# Designing a minibinder for a DUF1801 domain-containing protein

The target is a DUF1801 domain-containing protein from a Chitinophagaceae bacterium.

Target sequence: MPGNVDAYLFTLTDPQQIIANRLRLLLFELVPEIQEKLSFNIPFYHYFGMFCYINAIPDGIDLGFCRGKDLVEEFPHLESRNRAIVASVTLYSLTDIYEKEVRAMIVAAALWNEEAKKKKIPMVKKMKPLKESSR

Starting binder: MKEFSDEQVEKKYELFKEYFKEKGKDADKVTKEEFKKALKGFKSKDGDGIDKKAFLKLVKEFFDKEEVNFISIDLFILFNELLN

The predicted pose of the binder on its target:
């Protein structure tokens, strides 16, 4: 039975489909132990916790890293876009994968996820439930 | 397929409101009843218990259509990371 990620990718049109397929291959190549699961109707990836996702956007793909805000100083193409957790890179062609250094982002993010998990560094640093703090 | 208890719904609603309050938005525009419907309208195939389409509609009330694709996923991850 095809996986839910396979179905998601099959429904995409280009350029989303070709970019997403290439990113999926890169993720498994660069992070062989990565786990893939469809969540929130998009491909999510786990490696020492939540790691990244692939999401179709108009004319392209958003590759979001769950600890990506810790990497924005190293990678100028990672953008927070006023988010609490994610920093992501938007890709509108296969050439963007190369030009925006996506391979290096994936490797750095994987190393950081592993280190941060081992050091018990929380992914969410400021966003706490106000009314649940005393229970 | 996971189902959220009433307690889990309340906790997620408070976190939802705090997320948008911290961004300067009027979080009270979305009632608890509207939020609850978004969490249990059409179940996610992966058992996350979140109807993506209904949830995106809620987020659109606070952000331009383009930003919905970024903010909604960020909030989904927040729910999973802080509330299990």
């Amino acid at each position: 039975m095809p996986g839910n990620v396979d179905a998601y990718l099959f429904t995409l049109t280009d350029p989303q489909q070709i970019i997403a397929n290439r990113l999926r291959l890169l993720l498994f190549e660069l992070v062989p132990e990565i786990q893939e699961k469809l969540s929130f109707n998009i491909p999510f990836y786990h490696y020492f916790g939540m790691f990244c996702y692939i999401n179709a956007i108009p004319d392209g793909i958003d590759l979001g890293f769950c600890r990506g805000k810790d990497l924005v100083e190293e990678f100028p193409h990672l953008e927070s876009r006023n988010r609490a957790i994610v920093a992501s890179v938007t890709l509108y062609s296969l050439t963007d994968i190369y030009e925006k250094e996506v391979r290096a982002m994936i490797v750095a993010a994987a190393l950081w996820n592993e280190e941060a998990k081992k050091k018990k560094i929380p992914m969410v640093k400021k966003m706490k439930p106000l009314k649940e703090s005393s229970r | 397929m996971k189902e959220f208890s009433d307690e889990q719904v309340e906790k997620k609603y408070e976190l939802f409101k705090e997320y948008f309050k911290e961004k300067g938005k009027d979080a009270d525009k979305v009632t608890k009843e509207e939020f609850k419907k978004a969490l249990k309208g059409f179940k996610s195939k992966d058992g996350d218990g979140i109807d993506k389409k209904a949830f995106l509609k809620l987020v659109k009330e606070f952000f331009d259509k383009e930003e919905v694709n970024f903010i909604s996923i960020d909030l989904f991850i927040l729910f999973n990371e802080l509330l299990n």

Every structure and outcome here is computed, not measured.

## Trial 1: K52R+E67M+I77K

The starting binder is the first template, the design to beat. How does K52R+E67M+I77K compare?

Prediction: A large loss. The variant cannot be placed reliably on the target. Binder I77 in helix 4 normally sits among target F44, M50, Y53, C66 and I85, so burying a charge there is the likeliest cause.

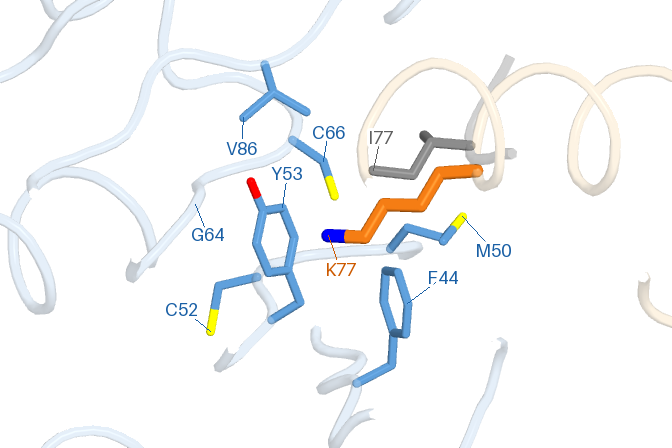
I77K overlaid on the template's pose, with the old side chain gray, the new one orange and target residues, including F44, M50 and Y53, blue. Here and below, any dashes link polar atoms that lie close in one sampled model; the description keeps to bonds found in a majority of the models.

## Trial 2: E18K+F70Y

What does E18K+F70Y do?

Prediction: The modelled interface improves, and this becomes the template. In helix 1, binder K18 rests against target M127, which glutamate only grazed. In helix 4, Y70 keeps the ring's contacts with target D62, R81 and R83 but loses T90. A hydroxyl may suit these polar neighbors, though either mutation could be responsible.

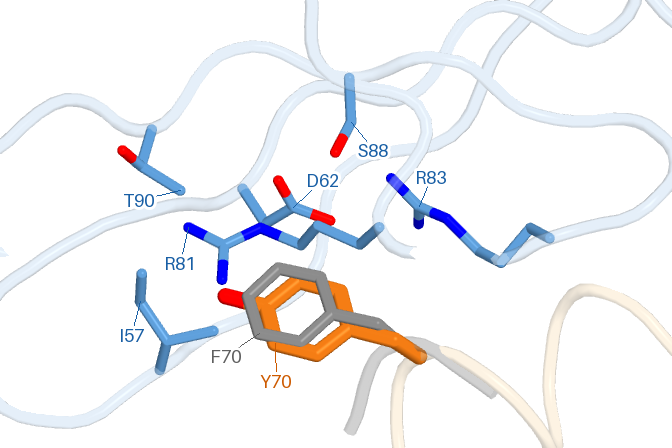
F70Y beside target D62, R81, R83 and T90.

## Trial 3: I50L+F55H+D74F

How does I50L+F55H+D74F fare?

Prediction: It scores far below the template, with no dependable pose. Binder D74 in helix 4 hydrogen-bonds to the backbone of target A84, I85 and V86, which a phenyl ring cannot do. The other mutations alter two partners of target F40 and may add to the damage.

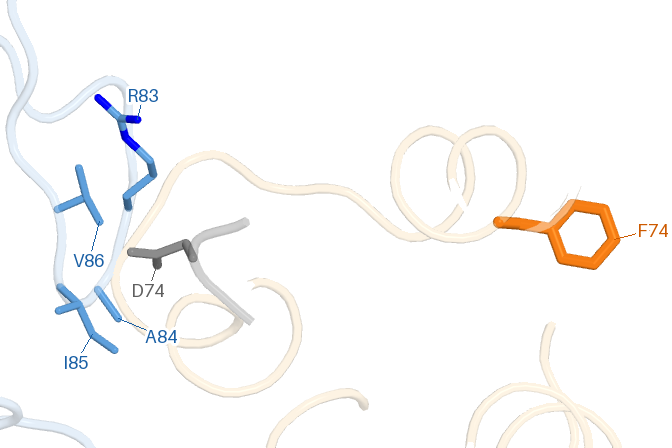
D74F overlaid on the template's pose near target R83 to V86.

## Trial 4: D46W+I73M+L78I

Does D46W+I73M+L78I help or hurt?

Prediction: The calculation disfavors it. From a binder loop, W46 reaches a new target patch that includes Q35, K37 and Y45. In helix 4, however, M73 trades target I42 and N55 for F44, and I78 loses target M127. New peripheral contacts apparently do not make up for a disturbed center.

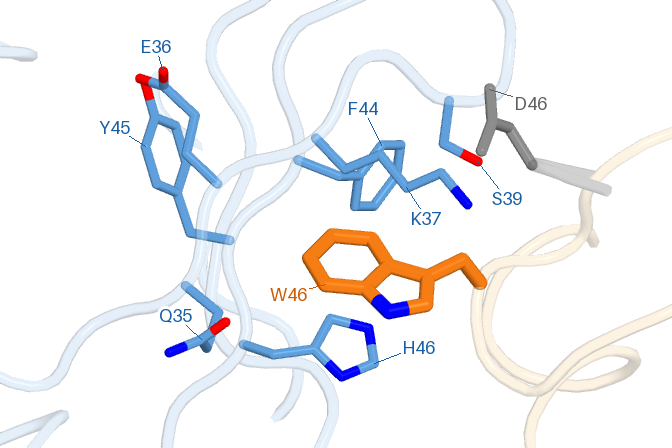
D46W near target Q35, K37 and Y45, with the old binder overlaid on the new pose.

## Trial 5: D48Q+Y70N

What follows from D48Q+Y70N?

Prediction: Computed binding is weaker. Binder N70 only skims target D62, R81 and R83, probably because it lacks the ring's reach and surface. Binder loop position 48 gives up just a marginal contact with target S39.

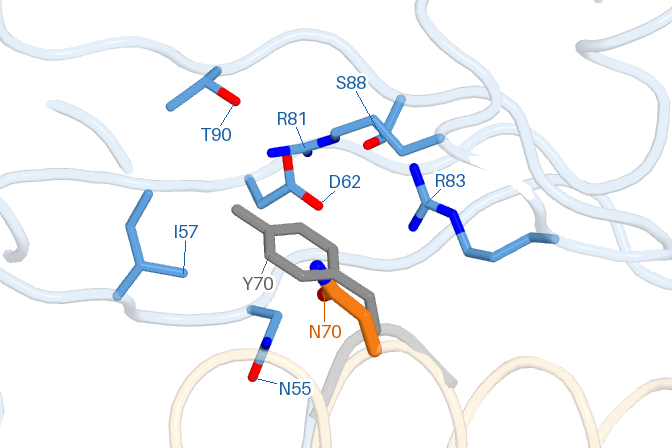
Y70N facing target N55, D62, R81 and R83.

## Trial 6: A27S+D74K

Where does A27S+D74K land?

Prediction: Far below the template, with no clear binding arrangement. Binder loop residue A27 has no lasting target contact, so suspicion falls on D74K. Lysine cannot accept hydrogen bonds from the target backbone, and it puts a positive charge near target R83.

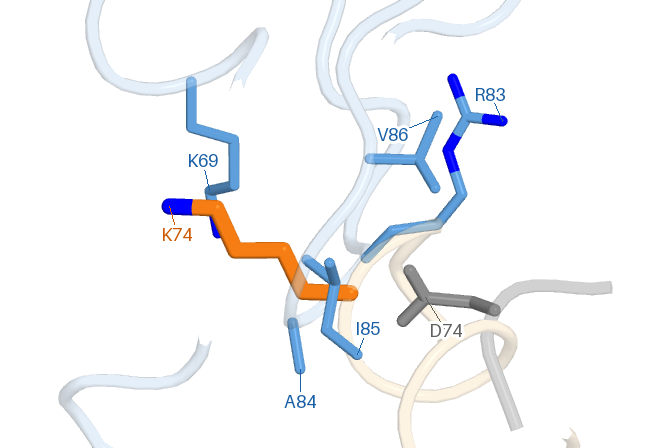
D74K overlaid on the template's pose near target K69 and R83 to V86.

## Trial 7: K18E+I73N

What is the effect of K18E+I73N?

Prediction: The modelled interface deteriorates sharply. Binder E18 still meets target M127, while N73 keeps target F40 and Y53 but loses I42 and N55. A polar amide seems a poor fit for this largely hydrophobic site.

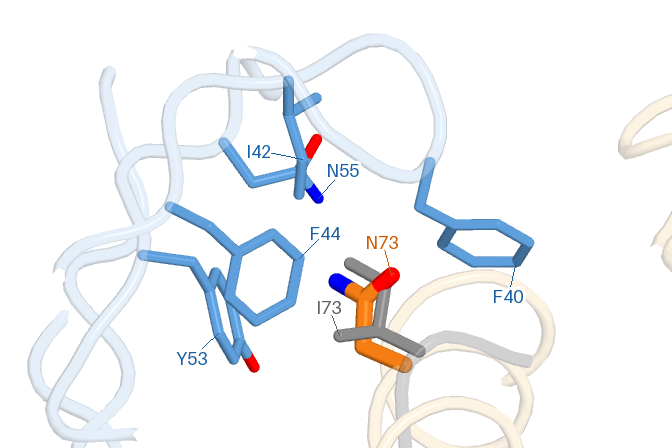
I73N among target F40, I42, Y53 and N55.

## Trial 8: K18W+Y19R

How does K18W+Y19R, in helix 1, compare?

Prediction: It is strongly disfavored. Binder W18 retains target M127, but R19 leaves that residue and hydrogen-bonds to the target N82 backbone. Binder L78 also loses M127, suggesting that the new bond does not repay the lost hydrophobic packing.

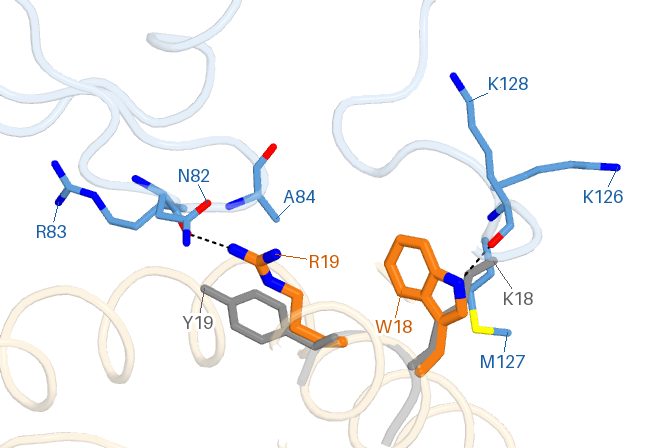
K18W+Y19R near target N82, R83, A84 and M127.

## Trial 9: K18E+S72V+I73L

What happens with K18E+S72V+I73L?

Prediction: A loss. Binder E18 slips off target M127, although V72 still meets target F40 and L73 adds target F44 to the isoleucine's partners. Binder D74 and F76 lose packing with target I85 and S39 respectively, so the new shapes may seat helix 4 less well.

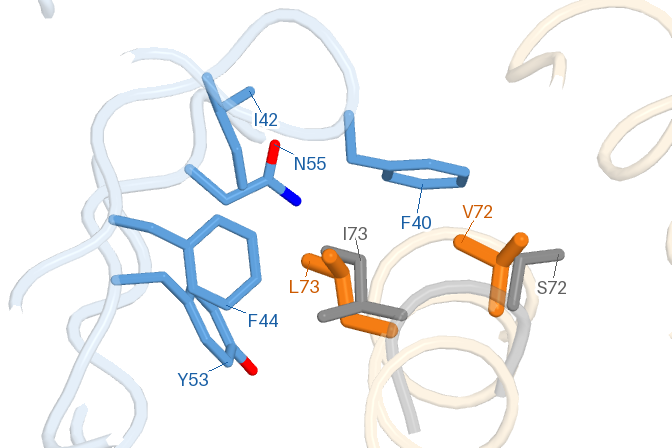
S72V+I73L against target F40, I42, F44 and Y53.

## Trial 10: F20L+K52R+D74E

Does F20L+K52R+D74E help or hurt?

Prediction: Computed binding is stronger, and all three mutations enter the template. Binder E74 keeps the backbone hydrogen bonds and now also lies against target A84 and V86. In helix 3, R52 preserves lysine's contacts with target F40 and N41, while L20 in helix 1 stays off the interface. The longer acid plausibly fits the target loop better, though its effect is not isolated.

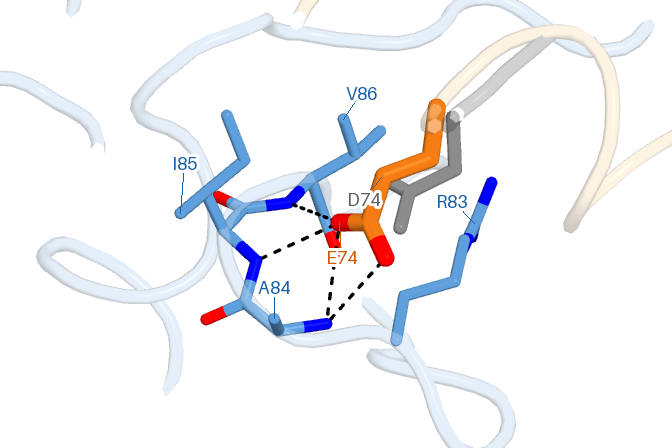
D74E beside target R83, A84, I85 and V86.

## Trial 11: K18V+R52V+E67H

How does K18V+R52V+E67H fare against the new template?

Prediction: It scores far lower, and the binder shifts. Its V18 meets target L130 instead of M127, and V52 loses target F40 and N41, including the hydrogen bond to the F40 backbone. Valine may be too short and nonpolar to replace arginine.

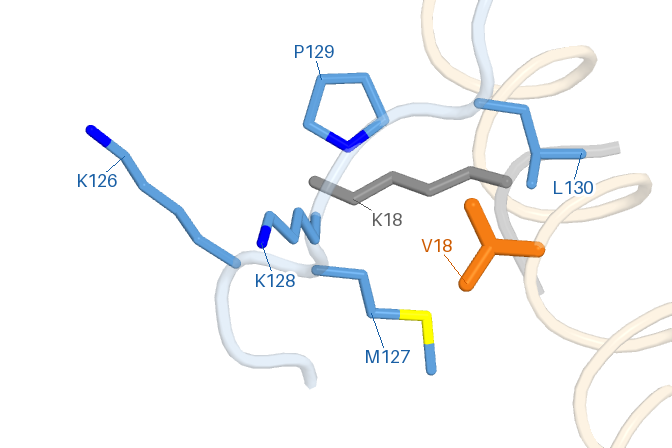
K18V near target M127 and L130.

## Trial 12: K18E+Y70F

What if K18E+Y70F restores two starting residues?

Prediction: The result is about level, so the template keeps K18 and Y70. Binder E18 loses target M127, while F70 retains target D62, R81 and R83. The contacts do not explain why this pair matters in trial 2 but hardly does here.

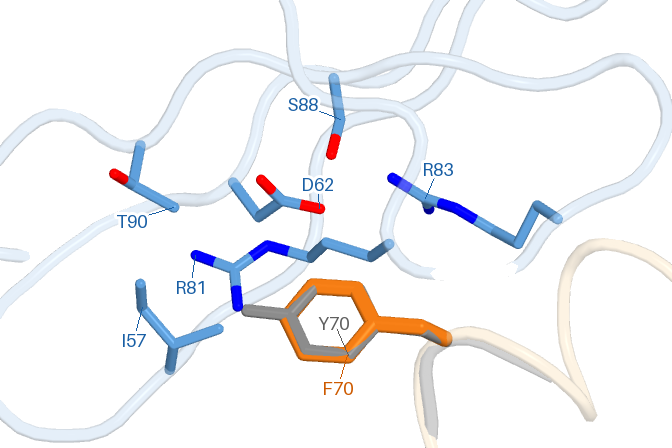
Y70F beside target D62, R81 and R83.

## Trial 13: R52V+Y70N+E74Y

What does R52V+Y70N+E74Y do?

Prediction: Modelled binding is much weaker, and the pose moves. Binder Y74 touches target A84 and I85 without the acid's hydrogen bonds. Binder V52 loses the bond to target F40, and N70 only brushes the ring's former partners. All three could contribute.

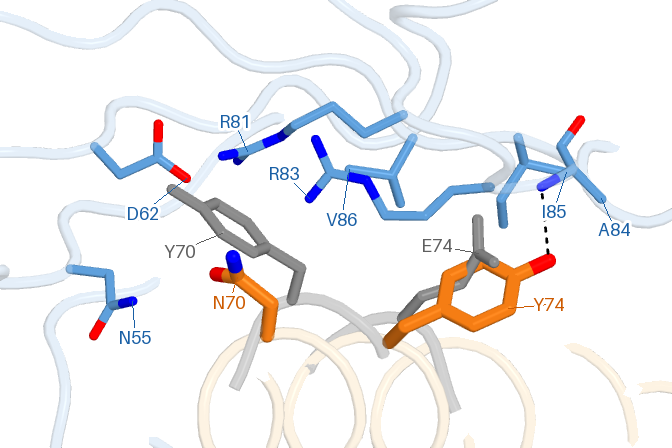
Y70N+E74Y near target D62, R81 and R83 to V86.

## Trial 14: Y19Q+F55Y+I77M

Where does Y19Q+F55Y+I77M land?

Prediction: It brings a large loss. Binder Q19 stays marginal, and Y55 in helix 3 keeps target F40. Binder M77 exchanges target Y53 for I85 and V86, while L78 loses target I85 and E81 loses target M123. Hydrophobicity alone may not suffice at position 77.

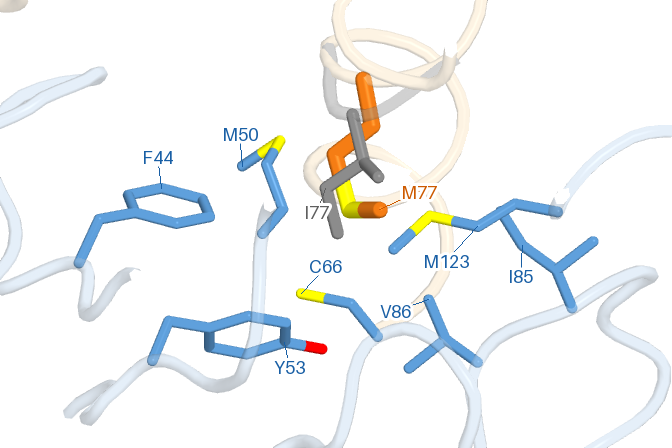
I77M among target F44, M50, Y53 and I85.

## Trial 15: E74L+L82M

What follows from E74L+L82M?

Prediction: The calculation strongly disfavors it and finds no reliable placement. Binder L82 in helix 4 has no persistent contact in the template, which points to E74L. Leucine offers similar bulk, but its side chain cannot hydrogen-bond to the target loop.

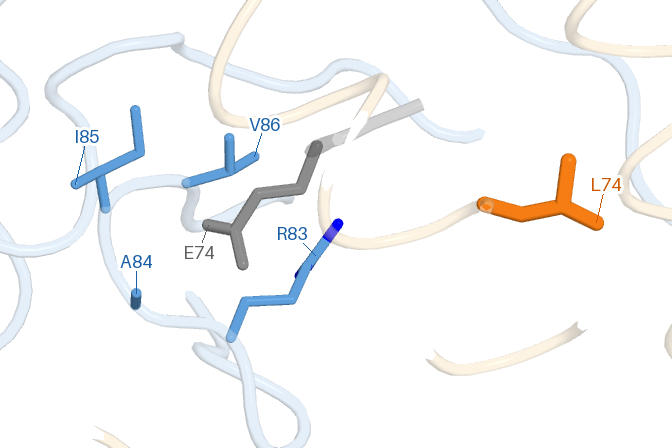
E74L overlaid on the template's pose near target R83 to V86.

## Trial 16: R52E+Y70F+I77H

How does R52E+Y70F+I77H compare?

Prediction: It scores far below the template, and its pose is uncertain. Binder F70 is tolerated in trial 12, so the likelier causes are the charge reversal at 52 and a polar histidine facing target F44, M50, Y53 and C66.

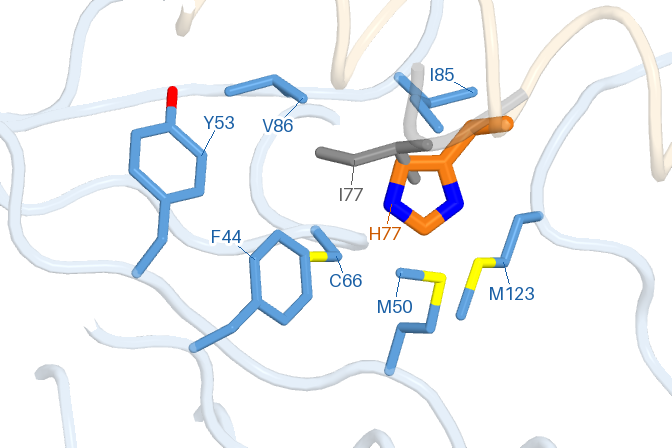
I77H overlaid on the template's pose among target F44, M50, Y53 and C66.

## Trial 17: K23N+S72L+I77L

What is the effect of K23N+S72L+I77L?

Prediction: The modelled interface deteriorates greatly. In helix 1, binder N23 loses the hydrogen bond to the target N82 backbone, and L77 leaves target F44, Y53 and C66. As the pose shifts, binder R52 and F55 part from target F40, perhaps displaced by the bulkier L72, which still touches it.

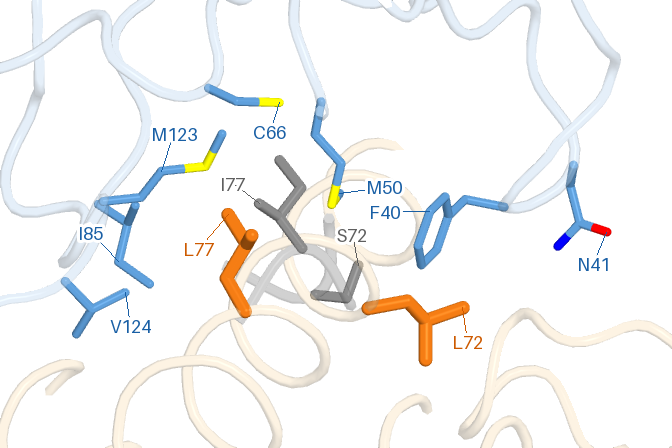
S72L+I77L near target F40, M50 and I85.

## Trial 18: E67Y+L78V+E81M

What happens with E67Y+L78V+E81M, all in helix 4?

Prediction: Computed binding is weaker. Binder Y67 remains peripheral, and M81 adds target V124 to M123. The shorter V78 keeps target V124 but no longer reaches I85, which may outweigh the added contact.

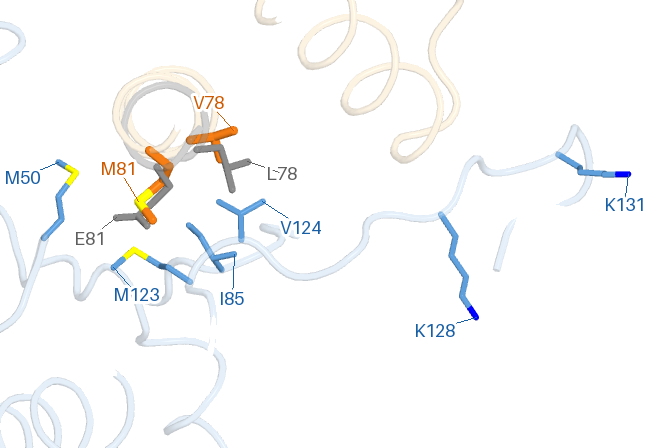
L78V+E81M near target I85, M123 and V124.

## The resulting design

The best design comes from trial 10. It carries E18K+F20L+K52R+F70Y+D74E, scores far above the start and has a confidently predicted interface.

Final binder: MKEFSDEQVEKKYELFKKYLKEKGKDADKVTKEEFKKALKGFKSKDGDGIDRKAFLKLVKEFFDKEEVNYISIELFILFNELLN

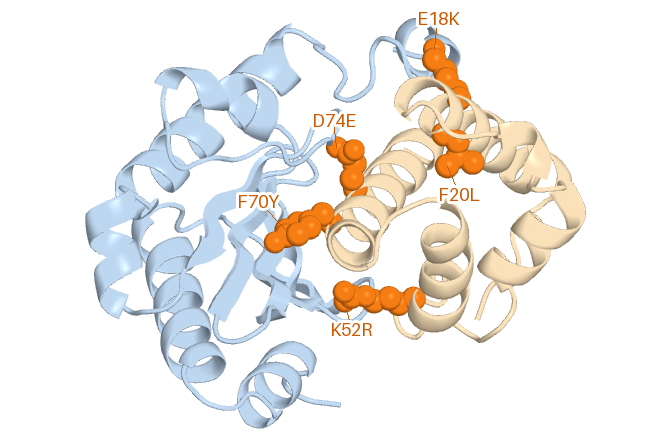
The final complex, with the target pale blue, the binder pale orange and side chains that differ from the start as orange spheres.

## What this target wants from a binder

Because mutations always come in groups here, preferences at single positions are inferences.

The predictions favor an interface carried by binder helix 4. Position 74 needs an acid, with glutamate in the best design, to hydrogen-bond to the backbone of target A84, I85 and V86. Isoleucines at binder 73 and 77 suit the hydrophobic surface around target F40, F44 and Y53, supported by binder F76 and L78. Position 70 favors an aromatic ring, tyrosine or phenylalanine, against target D62, R81 and R83.

Around that helix, the favored designs use lysine or arginine at 52 to reach the target F40 backbone, and K23 to reach that of target N82. Binder I50, F55 and a small S72 also gather around target F40.

The predictions argue against removing the acid at 74, placing polar residues at 73 or 77, and shortening 52, 70 or 78. Even variants with leucine or methionine in place of either central isoleucine are disfavored, so shape appears to matter along with hydrophobicity.